# Shaping a Nanobody Against a PqqD Family Protein

The target is a bacterial PqqD family protein, or possibly one domain of it.

Target sequence: MIHPFTFRVSVAPDVLFQVMGEEAVMLNLKTELYLGLDAMGTRMWLLLTESPSIQLAYDSLLEEYDVEPARLERELNEFIDKLLEQSLIELGPGELSTSGMPR

Its binding site combines a largely nonpolar face of strands with neighboring helices, bordered by acidic residues. The binder is a 121-residue nanobody (VHH).

Starting design: EVQLVESGGGVVQPGGSLRLSCAASGFTLSDYDMYWYRQAAGIERELIARIGRHGKINYVDSVKGRFTISRDNSENTMYLQMNSLRAEDTGLYYCAKDSGGRGHMVYDLIWGQGTLVTVSS

Structure prediction before any mutation:
């Protein structure tokens, strides 16, 4: 699926994440699913969950890796799809209120 | 069929040592990231050590300097040498394998049955 890069990625509730060297492991407490991330997956996760939009995460990845823009776009969308499938993230239009979630 | 079989668990006194083994079959161990996790009663499994397919080794702080992960590719076996054992090291120890291979950024983990380690006087 192609996601609007103006959207932001948030970590889903009850997901634990632990960096181990350049890689990471995750646990979804609701599904009891244990997952590993390789070095690139870990970097994608960190940039996605720490950036205000997918576009900024993409721009950072494009600077860090010697990869064609279209290939990175495809791989980033596939990664996001996998994370959504596993209930590890949520997508939104980049609007988030800390004093009263409208949704 | 992928199989992971842990062995070497037992009862030891504080300060003692154990060596755990994880015998792998159905795949080449060195092609995958491999892990040791442990589980104390009533909590989720926690990662303690990792050996990557390219040989990188990582430990959580609580076991650094006391535990050593290694592998013997000719025997397709991973090991965990545990020294200076403490009561809080008590638990069921699992080896785990990533479910993917080269090029997969997100992996499920495939588990063995576990081997019990009890540290008590």
């Amino acid at each position: 699926m192609i996601h609007p890069f103006t959207f932001r990625v948030s970590v889903a509730p009850d997901v634990l994440f632990q960096v181990m060297g350049e890689e990471a492991v995750m646990l979804n407490l609701k599904t009891e699913l244990y997952l590993g991330l390789d070095a690139m997956g870990t970097r994608m996760w960190l940039l996605l969950t720490e950036s205000p939009s997918i576009q900024l995460a993409y721009d950072s990845l494009l600077e860090e890796y010697d990869v064609e823009p279209a290939r990175l776009e495809r791989e980033l969308n596939e990664f996001i799809d996998k994370l959504l499938e596993q209930s590890l993230i949520e997508l939104g239009p980049g609007e988030l209120s800390t004093s009263g979630m409208p949704r | 069929e992928v199989q992971l079989v842990e062995s070497g668990g037992g009862v030891v006194q504080p300060g003692g040592s154990l060596r755990l083994s994880c015998a792998a079959s159905g795949f080449t161990l060195s092609d995958y990231d491999m892990y040791w996790y442990r589980q104390a009663a009533g909590i989720e499994r926690e990662l303690i050590a990792r050996i990557g397919r390219h040989g990188k080794i990582n430990y959580v702080d609580s076991v650094k300097g006391r535990f050593t992960i290694s592998r013997d590719n000719s025997e397709n076996t991973m090991y965990l040498q545990m020294n200076s054992l403490r009561a809080e090291d008590t638990g069921l120890y699992y080896c785990a394998k990533d479910s993917g291979g080269r090029g997969h950024m997100v992996y499920d983990l495939i588990w063995g049955q576990g081997t019990l380690v009890t540290v008590s006087s």

Numbering runs sequentially along each chain, without an antibody scheme. At the start, the binder's CDR3 lies along the target strand around G36 and reaches helix residues M40, M44 and F79. The binder's framework covers target M20, V25, L27 and Y34, while CDR2 forms salt bridges with target E22 and E23.

All structures and binding effects here are computed estimates, untested by experiment. Each candidate makes one mutation in the working design, the best binder so far.

## Y59L

Problem: Binder Y59, in CDR2, only grazes target M20. Suppose we introduce Y59L. What happens to binding?

Solution: Predicted binding stays about level, so Y59 remains. Leucine also grazes target M20, while binder R50 loses its packing against target E23. Position 59 seems too peripheral to matter much.

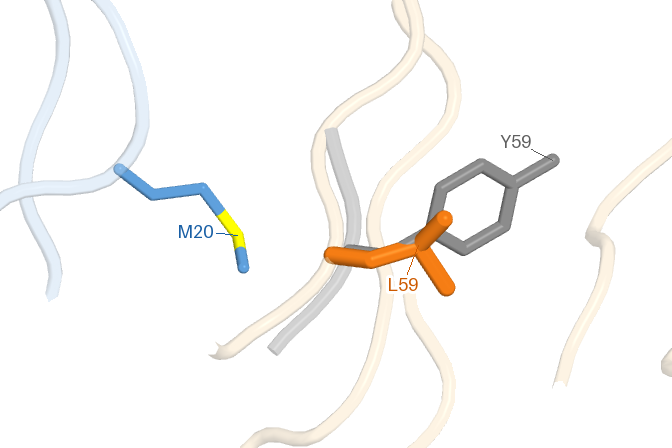
Y59L beside target M20, with the old side chain gray, the new one orange and target residues blue. Each close-up shows one of several predicted models, with close polar atoms joined by dashes; the description keeps to bonds found in a majority of the models.

## Y107F

Problem: Binder Y107, in CDR3, shares a backbone hydrogen bond with target G36 and rests against target G36 and D38. Does Y107F improve or worsen binding?

Solution: It worsens predicted binding and is dropped. No reliable pose emerges. Phenylalanine lacks only tyrosine's hydroxyl, so that group may matter, though the contacts do not show how.

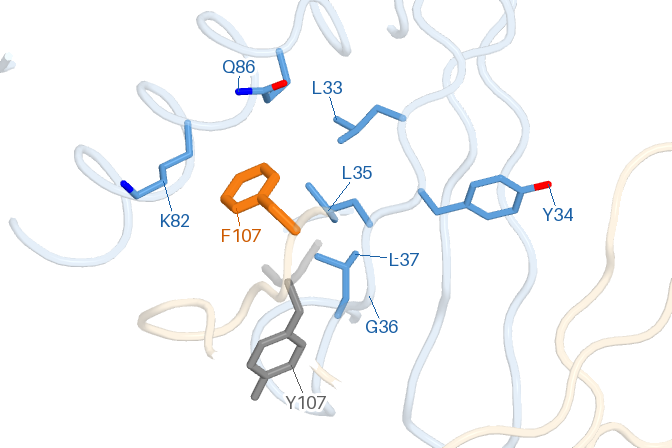
Y107F with target residues including Y34, L35, G36 and L37.

## V106L

Problem: Binder V106, in CDR3, contacts target L35, L37 and F79. Is it true that V106L would impair recognition?

Solution: No, predicted recognition improves greatly, and V106L enters the working design. Leucine contacts target L37, K82 and L88. Its extra length probably fills the space between strand and helix better.

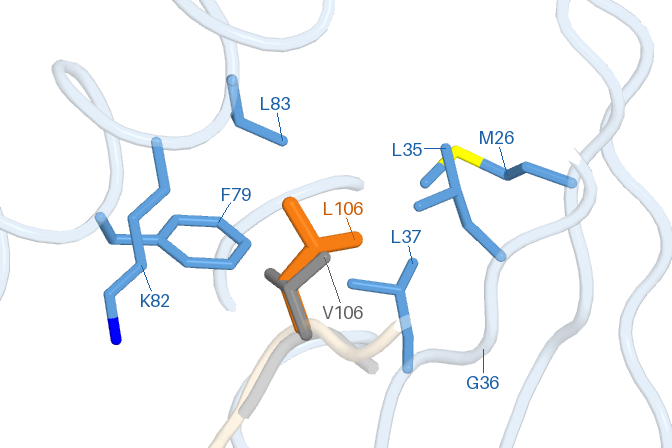
V106L among target residues including L35, L37, F79 and K82.

## L109D

Problem: Binder L109, in CDR3, lies against target Y34. What does L109D do to binding?

Solution: It severely impairs modeled binding, so L109 stays. The candidate cannot be placed with confidence. Aspartate probably brings a poorly solvated charge where the aromatic ring favors a nonpolar neighbor.

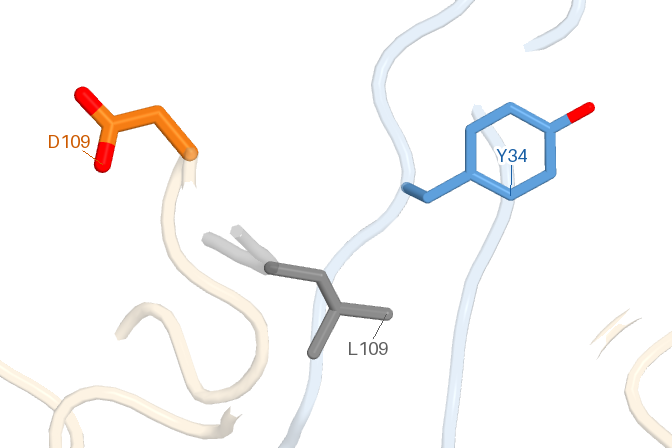
L109D laid onto the earlier design's pose, beside target Y34.

## Y107S

Problem: Binder Y107 now touches target G36, L37 and D38 and retains its backbone bond. What happens if we introduce Y107S?

Solution: Predicted binding falls sharply, and the mutation is discarded. There is no dependable pose, but serine's short hydroxyl-bearing side chain plausibly cannot replace a broad ring.

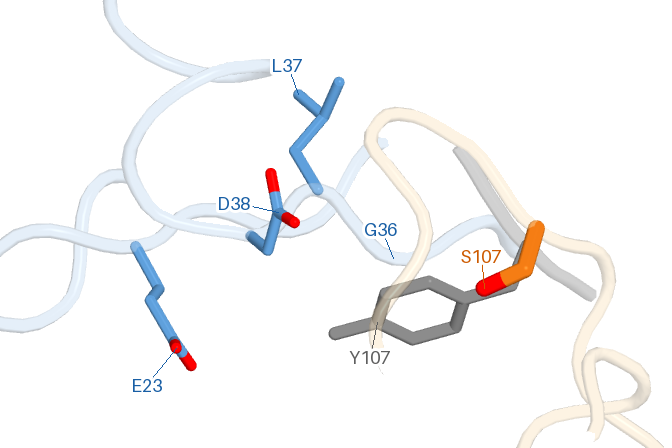
Y107S with target E23, G36, L37 and D38.

## Y107G

Problem: With binder Y107 lying across target G36, L37 and D38, does Y107G help or hurt binding?

Solution: It hurts predicted binding badly, so tyrosine remains. The pose is uncertain. Glycine removes the whole side chain and may also loosen the backbone that pairs with the target strand.

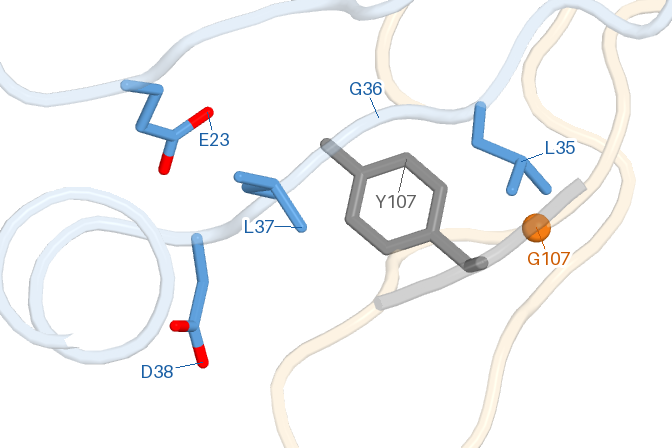
Y107G with target E23, L35, G36, L37 and D38.

## Y107I

Problem: Y107I replaces the binder ring covering target G36, L37 and D38 with a branched hydrocarbon. True or false: recognition suffers?

Solution: True, modeled recognition suffers greatly, and the candidate is set aside. No trustworthy pose is available, but hydrophobicity alone appears insufficient here.

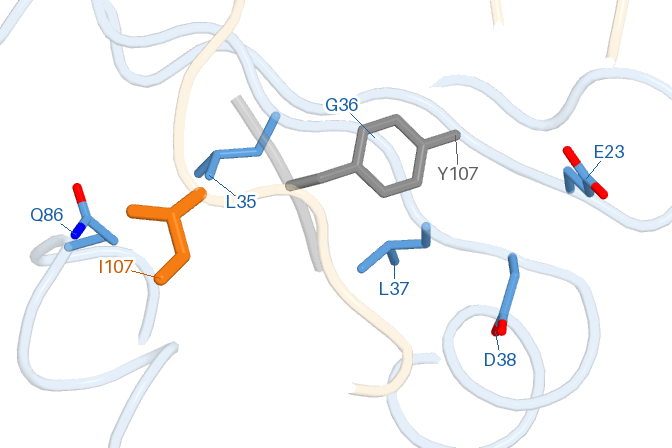
Y107I with target residues including G36, L37 and D38.

## D33T

Problem: Binder D33, in CDR1, sits near target E23, and both are negatively charged. How does D33T affect binding?

Solution: It enhances predicted binding and joins V106L in the working design. Threonine scarcely contacts target E23, so the gain probably comes from relieving charge repulsion.

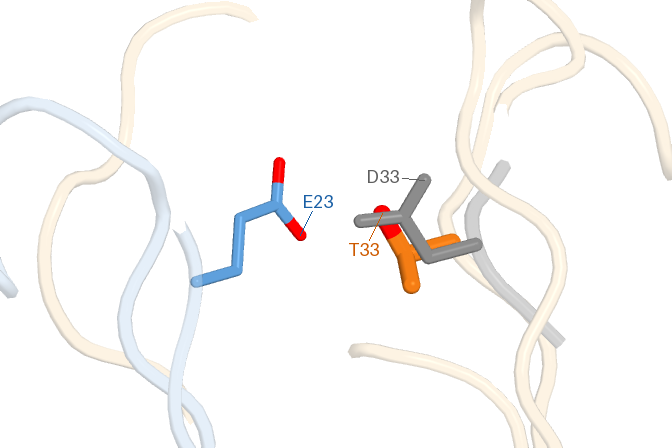
D33T beside target E23.

## L109V

Problem: Binder L109 now both leans on target Y34 and shares a backbone hydrogen bond with it. If we make L109V, what follows?

Solution: Computed binding drops steeply, so leucine stays. Valine keeps both interactions and adds contact with target L35, which binder L106 had been touching and now loses. Branching beside the backbone may disturb the loop's fit.

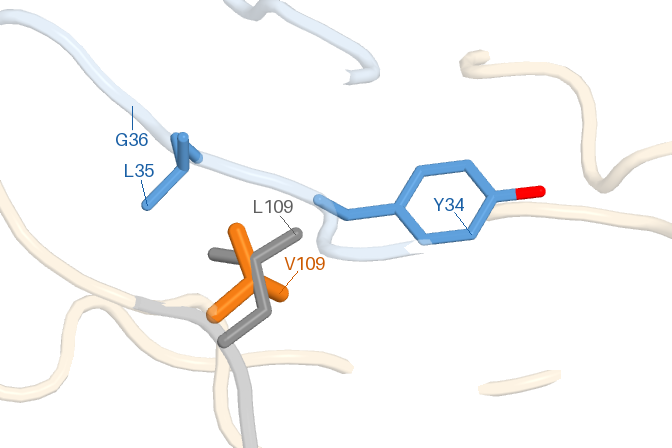
L109V with target Y34, L35 and G36.

## Y107N

Problem: Binder Y107 currently covers target G36 and L37. Is binding better or worse with Y107N?

Solution: It is predicted to be much worse, and Y107 is retained. Asparagine preserves the backbone bond to target G36 but loses the packing, the likely cost. Binder L109 gains contact with target L35, while binder L106 loses target L88.

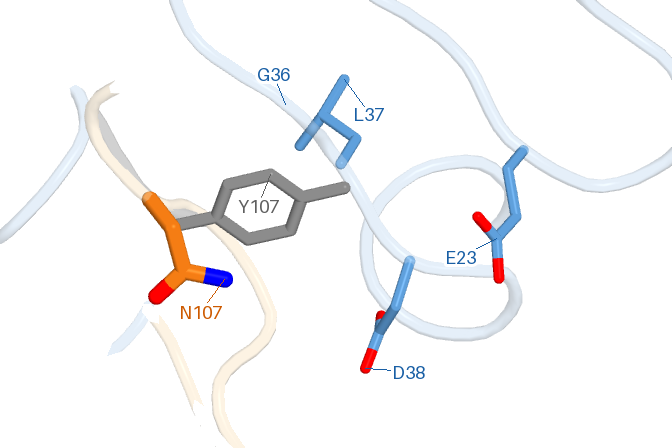
Y107N with target E23, G36, L37 and D38.

## Y107V

Problem: Y107V puts valine where the binder's tyrosine meets target G36 and L37. Would recognition be impaired?

Solution: Yes, heavily in the model, so the working design stands. Valine keeps the bond and packing with target G36 but misses target L37, probably for lack of reach. Binder L109 picks up target L35, and binder R50 loses packing with target E23.

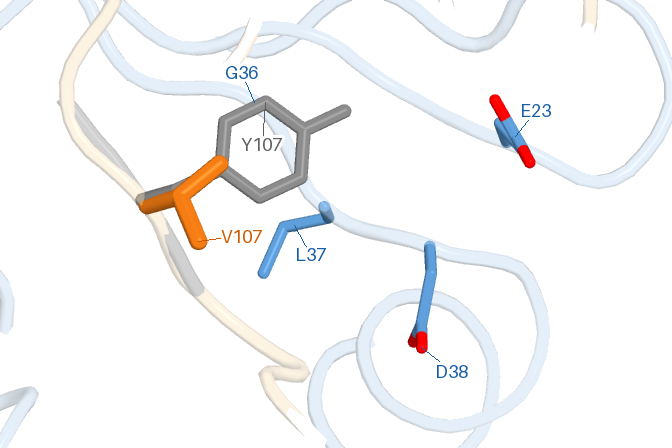
Y107V with target E23, G36, L37 and D38.

## H54D

Problem: Binder H54, in CDR2, has no persistent contact with the target. What is the effect of H54D?

Solution: Predicted binding improves, and H54D is carried forward with V106L and D33T. Aspartate makes no persistent contact either, and binder R50 loses packing with target E23. The contacts do not explain this gain.

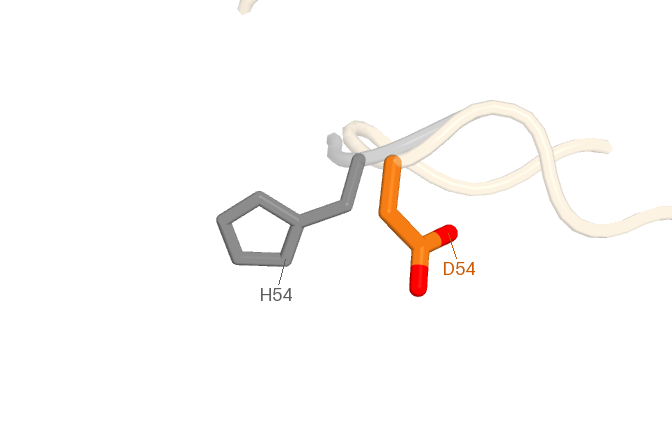
H54D, with no target residue near enough to draw.

## L106H

Problem: Binder L106 now nestles among target L35, L37, K82, L83 and L88. Suppose we introduce L106H. How does binding respond?

Solution: Predicted binding decreases sharply, so L106 is kept. Histidine trades that packing for a backbone bond to target G36. Binder H104 takes over bonding and packing with target D38 from binder M105, and binder Y35 loses target V25. A polar ring probably fits this greasy pocket poorly, shifting the loop.

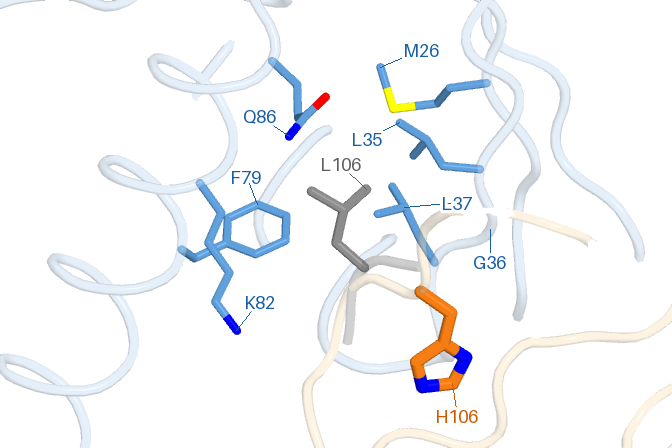
L106H among target residues including L35, G36, L37 and K82.

## Y35R

Problem: Binder Y35, in CDR1, rests on target V25. Does Y35R improve or worsen binding?

Solution: It worsens computed binding and is not adopted. Arginine still touches target V25 and even adds a salt bridge to target E23. That bridge may not repay the cost of desolvating and ordering a flexible, charged side chain. Binder Y107 also gains contact with target D38.

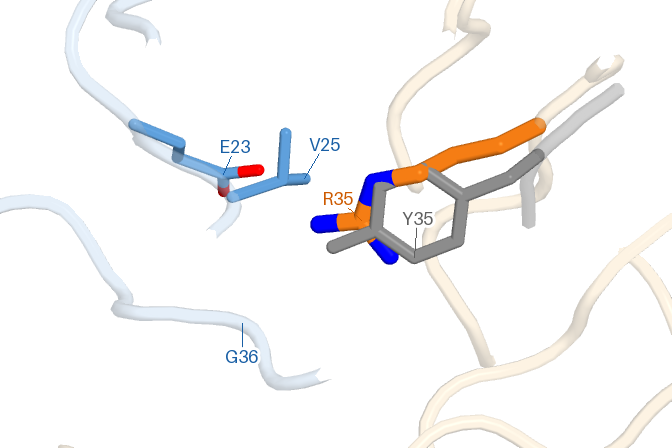
Y35R with target E23, V25 and G36.

## L109V in the H54D Background

Problem: Binder L109 still has its backbone bond and packing with target Y34. With H54D present, is it true that L109V impairs recognition?

Solution: True, the predicted loss is again large, and leucine remains. Valine retains both interactions and adds target L35, this time with nothing lost elsewhere. The contacts leave the penalty unexplained, though side-chain shape is a plausible cause.

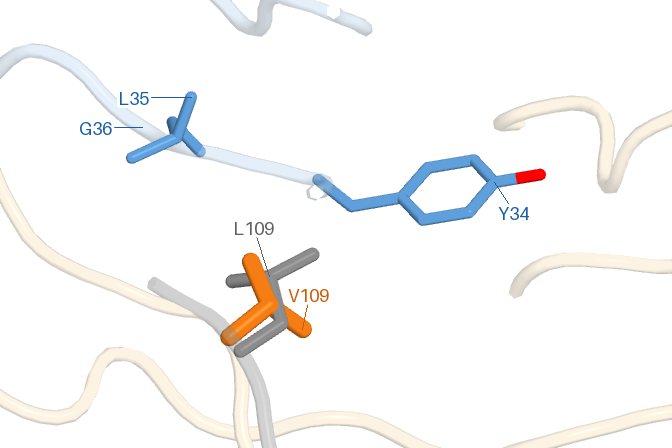
L109V beside target Y34, L35 and G36.

## Y59F

Problem: Binder Y59 just brushes target M20. What does Y59F do to binding?

Solution: It leaves predicted binding essentially unchanged and is not kept. Phenylalanine brushes target M20 too, suggesting that this hydroxyl contributes little.

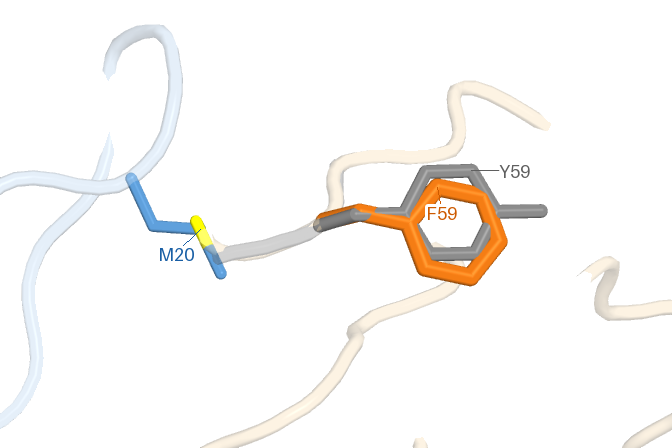
Y59F beside target M20.

## Y107L

Problem: Binder Y107 lies over target G36 and L37. What happens when we introduce Y107L?

Solution: Expected binding falls a long way, so tyrosine stays. Leucine holds only the backbone bond to target G36, although binder L109 gains target L35. A branched side chain probably cannot lie across glycine as a flat ring can.

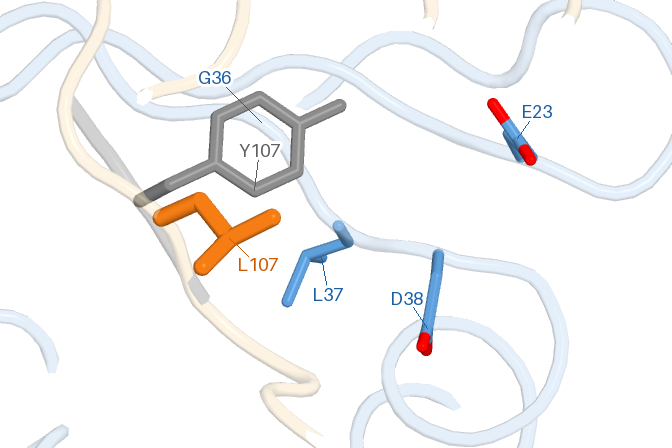
Y107L with target E23, G36, L37 and D38.

## Y107M

Problem: Y107M exchanges the binder ring on target G36 and L37 for a long, flexible chain. Does that strengthen or weaken binding?

Solution: It greatly weakens modeled binding and is rejected. The backbone bond survives and binder L109 gains target L35, but the ring's packing disappears. Flexibility seems no substitute for tyrosine's shape.

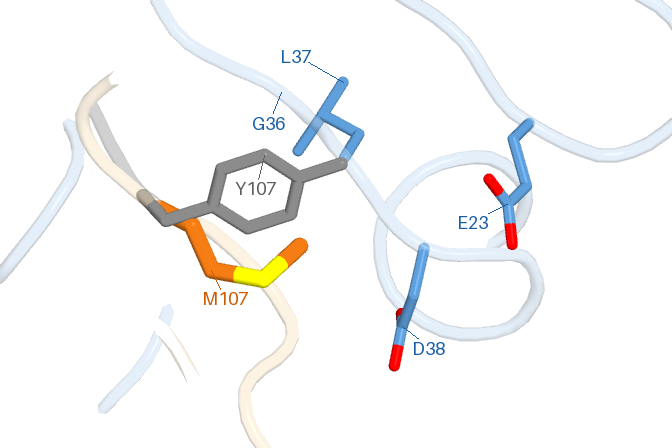
Y107M with target E23, G36, L37 and D38.

## Y59I

Problem: Binder Y59 makes only glancing contact with target M20. True or false: Y59I impairs recognition?

Solution: False, predicted recognition holds roughly steady, and the working design is unchanged. Isoleucine's contact is similarly faint, consistent with a peripheral position. Binder R50 loses packing with target M20 at no apparent cost.

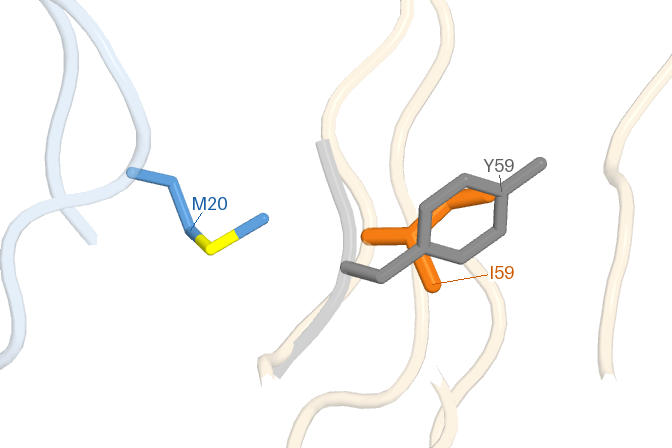
Y59I beside target M20.

## D33T, H54D and V106L Together

The best design overall carries D33T, H54D and V106L. It is predicted to bind far better than the start, with a confidently modeled interface.

Final design: EVQLVESGGGVVQPGGSLRLSCAASGFTLSDYTMYWYRQAAGIERELIARIGRDGKINYVDSVKGRFTISRDNSENTMYLQMNSLRAEDTGLYYCAKDSGGRGHMLYDLIWGQGTLVTVSS

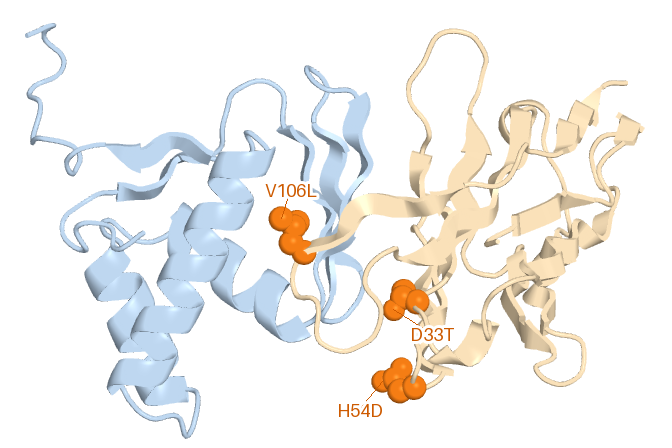
The whole final complex, with the target pale blue, the binder pale orange and the side chains changed from the start as orange spheres.

## What This Target Wants

The predictions favor a CDR3 that pairs backbone to backbone with the target, joining binder M105, Y107 and L109 to target D38, G36 and Y34, respectively. Side chains matter even when such bonds survive. Binder position 106 favors leucine over valine or histidine in the pocket between strand and helix. Position 107 favors tyrosine over every replacement tried, including phenylalanine, and position 109 favors leucine against target Y34.

Around this core, binder M105 reaches the target's helices, binder Y37 and W111 contact target Y34, and binder R50 forms a salt bridge with target E23, although no candidate tests these positions. Near target E23, the models prefer neutral threonine at binder position 33 and tyrosine at 35. Aspartate is favored over histidine at 54 for unclear reasons, while 59 tolerates each hydrophobic replacement tried.

The predictions argue against a negative charge beside target E23, a polar ring at binder position 106, a shorter side chain at 109, and giving up tyrosine at 107 or at 35, even where a salt bridge is gained.